# Fitting a minibinder to GlnK1

A tyrosine on one strand of the nitrogen regulatory protein GlnK1 offers a binder a broad aromatic ring to lean on, along with backbone groups that can form hydrogen bonds. Here we follow a 91-residue minibinder as its side chains change on and around that site. Every gain, loss and tie described here is a computed estimate, as is every structure, and none has been measured.

Target sequence: MKKVEAIIRPEKLEIVKKALSDAGYVGMTVSEVKGRGVQGGIVERYRGREYIVDLIPKVKIELVVKEEDVDNVIDIICENARTGNPGDGKIFVIPVERVVRVRTKEEGKEAL

Starting binder: GRDEFAERFFRFLEENADNPELPYLRLAFRLSFRVYVEQLERQFGRPVDEDNEDLNLEDVFERFLEYFGRFYPEYADEAFRLFEEFRRELQ

The tyrosine is target Y46. The binder surrounds it with helix 2, helix 3 and the loop between them, while helix 2 also runs past target Y51, E32 and P10. Each variant makes one or more replacements in the working design, meaning the best binder so far, and is compared with it.

## Variant 1: L55->F

L55->F is predicted to make a worse binder. Binder L55 sits in the connecting loop against target Y46, and with phenylalanine there, no reliable bound arrangement emerges. The larger, stiffer ring may not fit the space that leucine fills. Leucine stays.

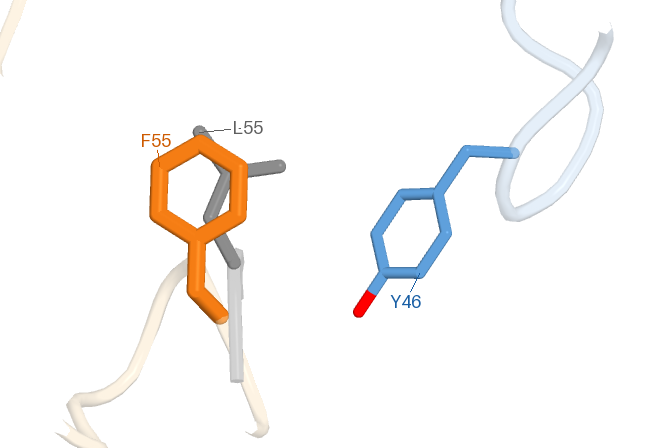
L55->F beside target Y46, overlaid on the earlier design's pose, with the old side chain gray, the new one orange and the target blue. Dashes in these pictures mark polar contacts in a single prediction; a bond that most other predictions lack is treated as absent in the text.

## Variant 2: R70->N

When R70->N is introduced, the predicted complex is weaker. R70 on binder helix 3 forms a salt bridge with target E44. Asparagine is shorter and uncharged, so losing that pairing is a plausible cause, though the variant cannot be placed on the target with confidence. Arginine is kept.

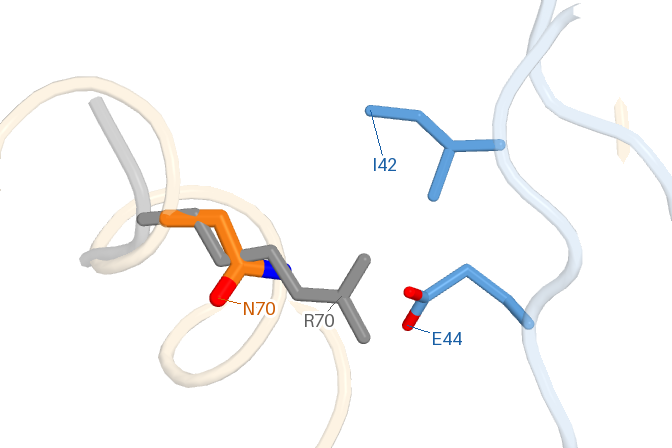
R70->N overlaid on the earlier design's pose, with target I42 and E44.

## Variant 3: Y24->K/S32->V/Y36->I

Next comes Y24->K/S32->V/Y36->I, and the result is modeled as a far looser binder. On binder helix 2, Y24 only grazes target E11 and I15, and S32 grazes target P57. Binder Y36 is more involved, lying against target E44, Y51 and V53 and hydrogen bonding to Y51.

Isoleucine has neither the ring nor the hydroxyl for that job. Still, with simultaneous replacements and no dependable structure, the blame cannot be assigned. The starting design stands.

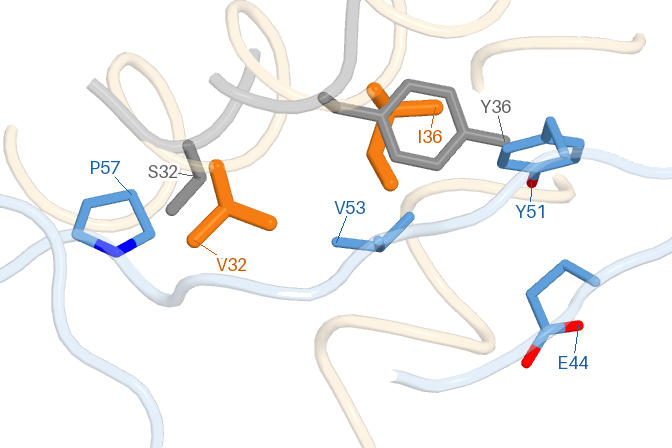
Y36->I and S32->V, with target E44, Y51, V53 and P57.

## Variant 4: L40->M

For L40->M, the predicted effect on binding is favorable. Leucine on binder helix 2 touches target Y51, whereas methionine reaches both Y51 and Y46. Its longer, flexible chain probably fits the two rings better while remaining nonpolar. Elsewhere, binder Q39 gains contact with target L55, and binder L27 loses target L13. This becomes the working design.

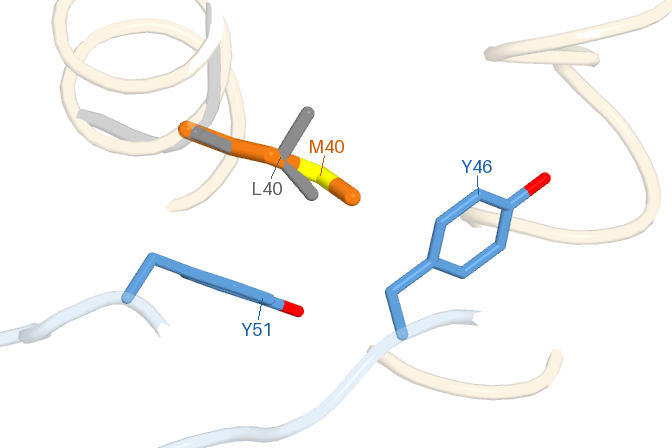
L40->M, with target Y46 and Y51.

## Variant 5: L25->M

When L25->M is modeled, the stability of the complex is about the same. Both side chains rest against target E11 from binder helix 2, so here methionine finds no new partner. The working design keeps L25.

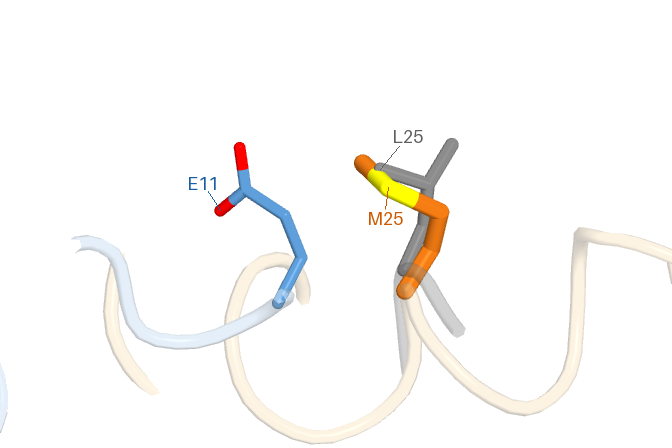
L25->M beside target E11.

## Variant 6: L25->M/S32->H/Y67->H

The expected effect of L25->M/S32->H/Y67->H on affinity is beneficial. Binder M25 still meets target E11, and H32 settles against target P57, which serine only brushed. On helix 3, H67 retains the tyrosine's packing with target E44 and V53 and adds a hydrogen bond to E44. That glutamate loses its hydrogen bond with binder Y36 and its salt bridge with binder R63.

Since L25->M alone is neutral, the histidines, with rings that can both pack and hydrogen bond, are the likelier contributors, but neither is tested alone. All three replacements are carried forward.

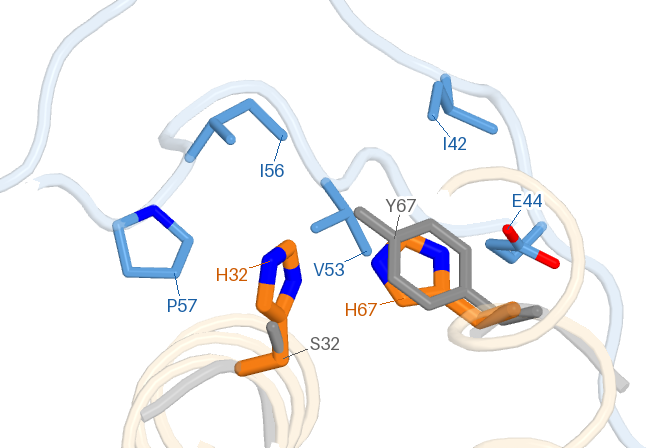
Y67->H and S32->H, with target I42, E44, V53, I56 and P57.

## Variant 7: A28->L

A28->L gives what is predicted to be a worse binder. Alanine on helix 2 hardly reaches target P10 and E11, while leucine presses on both. New contacts also join the backbone of binder F71 to target R9, and binder P73 to target N85.

However, binder M25, L27 and L31 lose their packing with target E11, P10 and E32, respectively. The added bulk seems to push its neighbors away, and alanine stays.

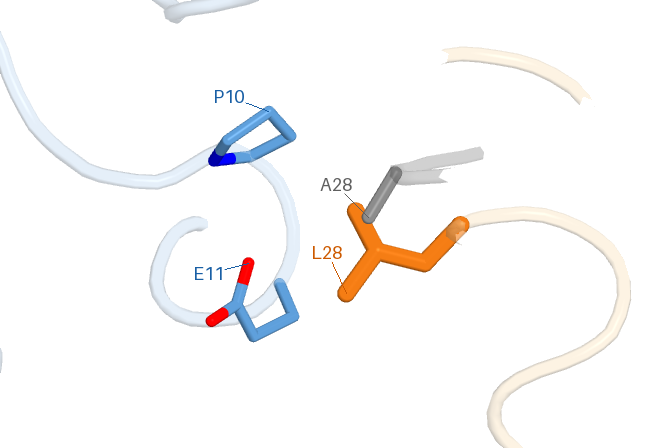
A28->L, with target P10 and E11.

## Variant 8: E38->H/D54->G/Y72->V

With E38->H/D54->G/Y72->V in place, the computed complex is much weaker. Binder E38 on helix 2 forms a salt bridge with target K34, and loop residue D54 makes backbone hydrogen bonds to target Y46 and R47. Neither replacement holds a lasting contact, and glycine may make the loop floppier.

In the next loop, V72 still touches target E11 but lacks the tyrosine's hydrogen bond. Any of these polar losses could matter, and the set is dropped.

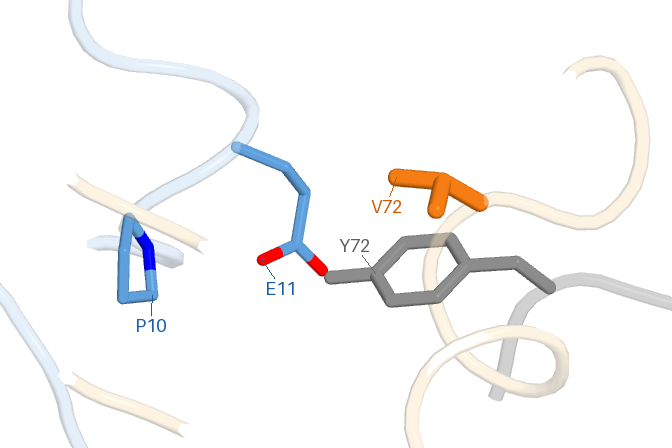
Y72->V, with target P10 and E11.

## Variant 9: R34->E

The replacement under evaluation is R34->E, and it yields a tighter predicted binder than the working design. Arginine on binder helix 2 forms a salt bridge with target E32. Glutamate instead puts negative charge beside negative charge, and binder Q39 loses a hydrogen bond to the backbone of target L55. These contacts do not explain the gain. Binder E34 is carried forward.

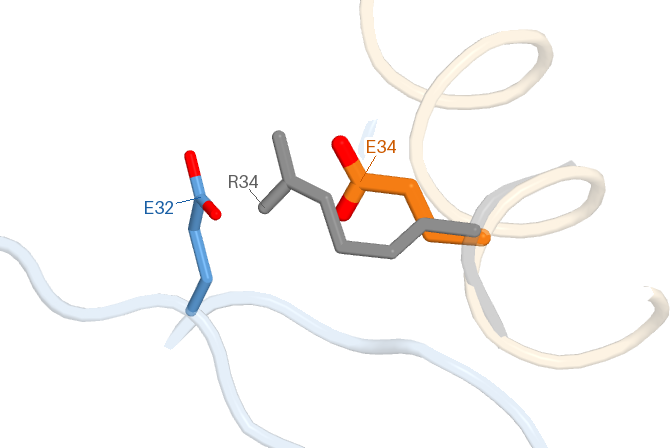
R34->E beside target E32.

## Variant 10: E15->A/E21->K/F71->H

For E15->A/E21->K/F71->H, the binding prediction is unfavorable. Binder positions 15 and 21, on helices 1 and 2, have no persistent target contact before or after. On helix 3, F71 touches target I42 and I56, while H71 keeps only I56.

Binder H67 also lets go of target E44, and binder D54 loses its backbone bond to target R47. New hydrogen bonds from binder Y36, Q39 and R63 apparently do not compensate. The working design is unchanged.

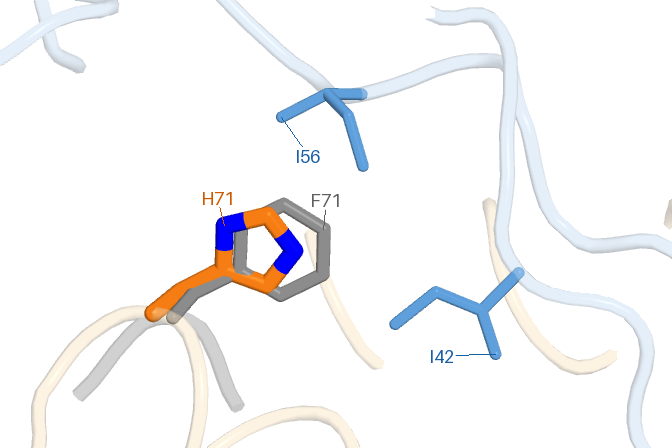
F71->H, with target I42 and I56.

## Variant 11: Q39->F/M40->L/Y72->R

When Q39->F/M40->L/Y72->R is modeled, the complex is strongly destabilized. Binder F39 trades glutamine's hydrogen bonds with target D54 for packing on target Y51. L40 touches target Y46 but no longer Y51, and binder Y36 loses its hydrogen bond to Y51. Binder R72 forms a salt bridge with target E11, yet sits near the positive target R9.

Lost hydrogen bonds, altered packing and repulsion may all contribute. None of the replacements is kept.

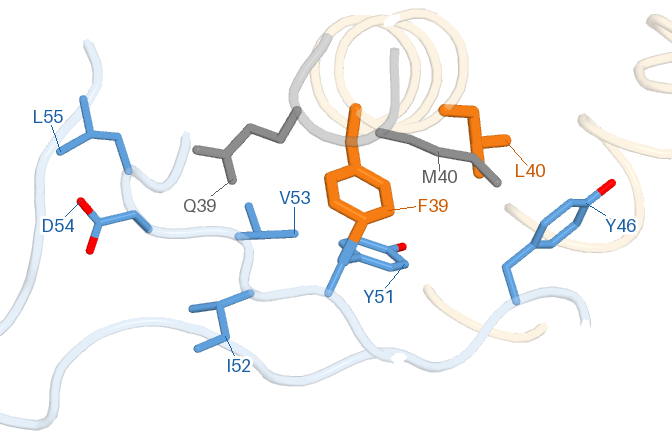
Q39->F and M40->L, with target Y46, Y51, I52, V53, D54 and L55.

## Variant 12: M40->A/D59->W/R70->Y

The computed effect of M40->A/D59->W/R70->Y on affinity is severely detrimental. The short A40 keeps target Y51 but loses Y46. On helix 3, W59 spreads over target R45, Y46 and Y51, giving up aspartate's salt bridge with target R47. Y70 merely skims target V38, where arginine engaged I42 and E44.

Extra aromatic surface seems a poor exchange for those charge pairs and methionine's reach. The variant is set aside.

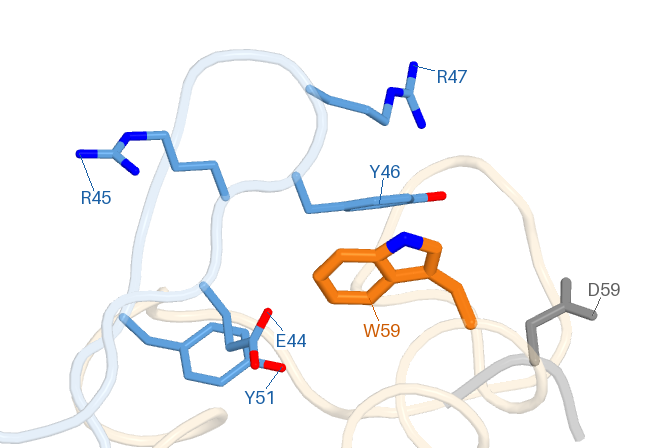
D59->W, with target E44, R45, Y46, R47 and Y51.

## Variant 13: F71->H

On its own, F71->H is predicted to be a neutral change. Histidine covers target I42 and I56 as phenylalanine does, suggesting that either flat ring can serve. The loss in variant 10 therefore probably involves E15->A, E21->K or the combination with H71. The working design retains F71.

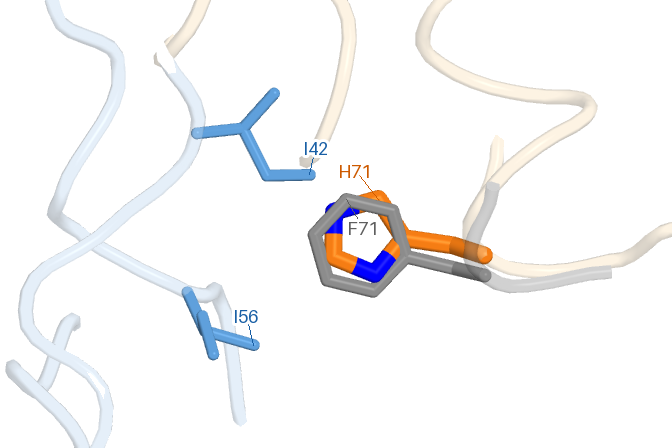
F71->H, with target I42 and I56.

## Variant 14: R70->K

When R70->K is introduced, the predicted binding is essentially no different. Lysine loses arginine's packing on target I42 but preserves the salt bridge with target E44. Set beside the loss with asparagine, this suggests that a long, positively charged side chain is what counts. R70 stays.

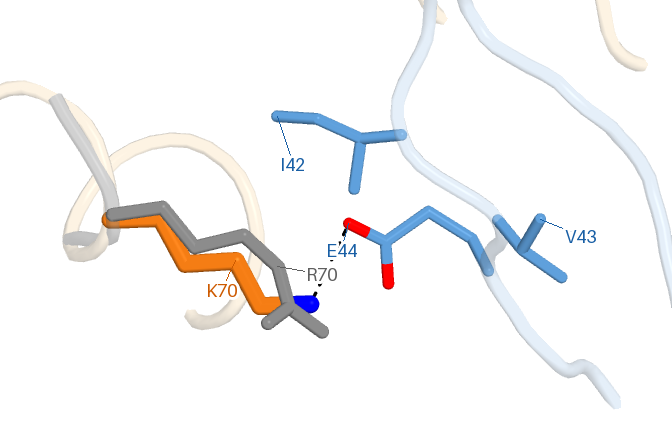
R70->K, with target I42, V43 and E44.

## Variant 15: M40->H/F71->K/Y72->N

Here the candidate is M40->H/F71->K/Y72->N, and it is expected to bind far more loosely. In the working design, M40 lies against target Y46 and Y51, F71 against I42 and I56, and Y72 against E11. More polar replacements plausibly undermine this packing, but the variant has no trustworthy bound structure to confirm it. It is not kept.

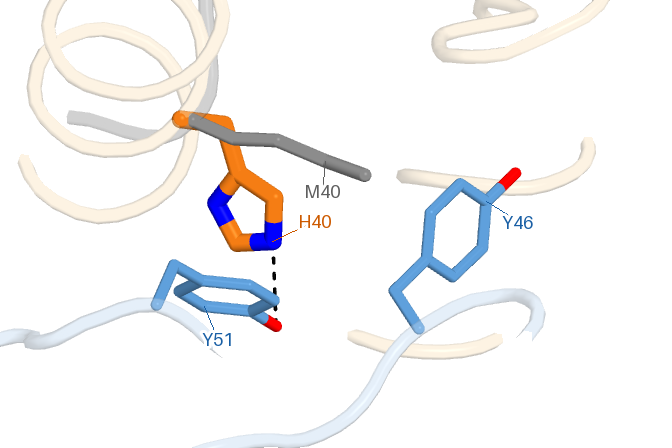
M40->H, with target Y46 and Y51.

## Variant 16: F80->L

F80->L has no appreciable predicted effect on binding. This position on binder helix 4 has no regular contact with the target as either residue, which fits the tie. Binder Q39 loses its hydrogen bond to the backbone of target D54 at no evident cost. F80 remains.

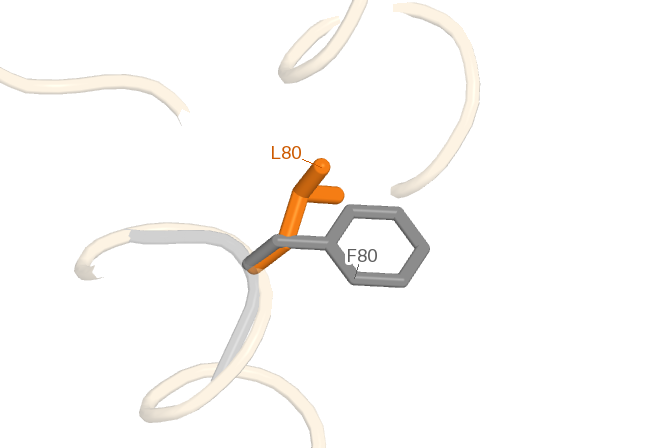
F80->L, with no target residue near enough to draw.

## Variant 17: E53->Y

When E53->Y is modeled, the complex is greatly destabilized. This binder loop position keeps its backbone hydrogen bond to target R47, but neighboring D54 loses its own, and binder A28 parts from target P10. Binder Q43 gains contacts with target R49 and I52.

Removing negative charge near target R47 and R49 may hurt, though the contacts do not fully account for so large a drop. E53 stays.

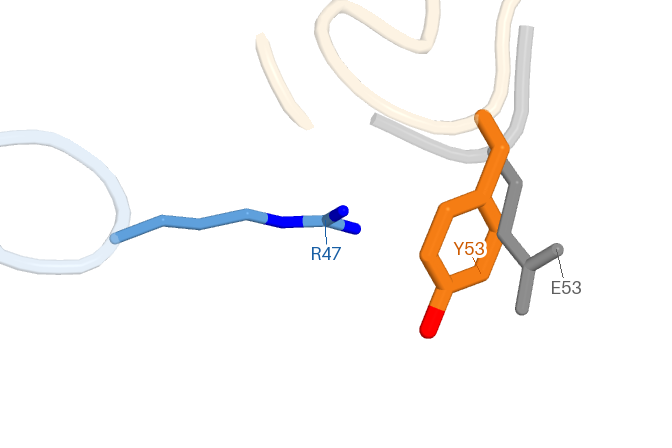
E53->Y beside target R47.

## The final design

The best design is variant 9, which carries L25->M/S32->H/R34->E/L40->M/Y67->H and is predicted to bind far better than the start.

Final binder: GRDEFAERFFRFLEENADNPELPYMRLAFRLHFEVYVEQMERQFGRPVDEDNEDLNLEDVFERFLEHFGRFYPEYADEAFRLFEEFRRELQ

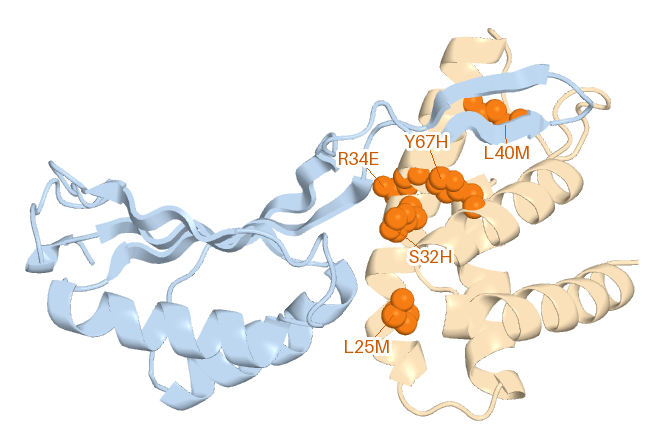
The whole final complex, with the target pale blue, the binder pale orange and side chains that differ from the start as orange spheres.

## What GlnK1 wants from a binder

The predictions favor close, nonpolar packing around target Y46 and Y51. Flexible methionine at binder position 40 reaches both rings, alongside F44, and leucine is preferred to phenylalanine at 55. Binder Y36, Q39 and Q43 add hydrogen bonds, while the acidic loop holds target Y46 and R47 through backbone bonds.

Around target E44, the models favor arginine or lysine at binder position 70. Position 71 accepts phenylalanine or histidine against target I42 and I56. Histidines at binder 32 and 67 are favored as part of a set with M25. The best design also keeps binder E38 with target K34, D59 with target R47 and Y72 with target E11, although those positions are only varied in combinations.

The predictions argue against bulk at binder 28, tyrosine at 53, a short neutral residue at 70, and stripping several polar contacts at once. Charge pairing has to be judged site by site, since at binder 34 they prefer glutamate to an arginine that forms a salt bridge.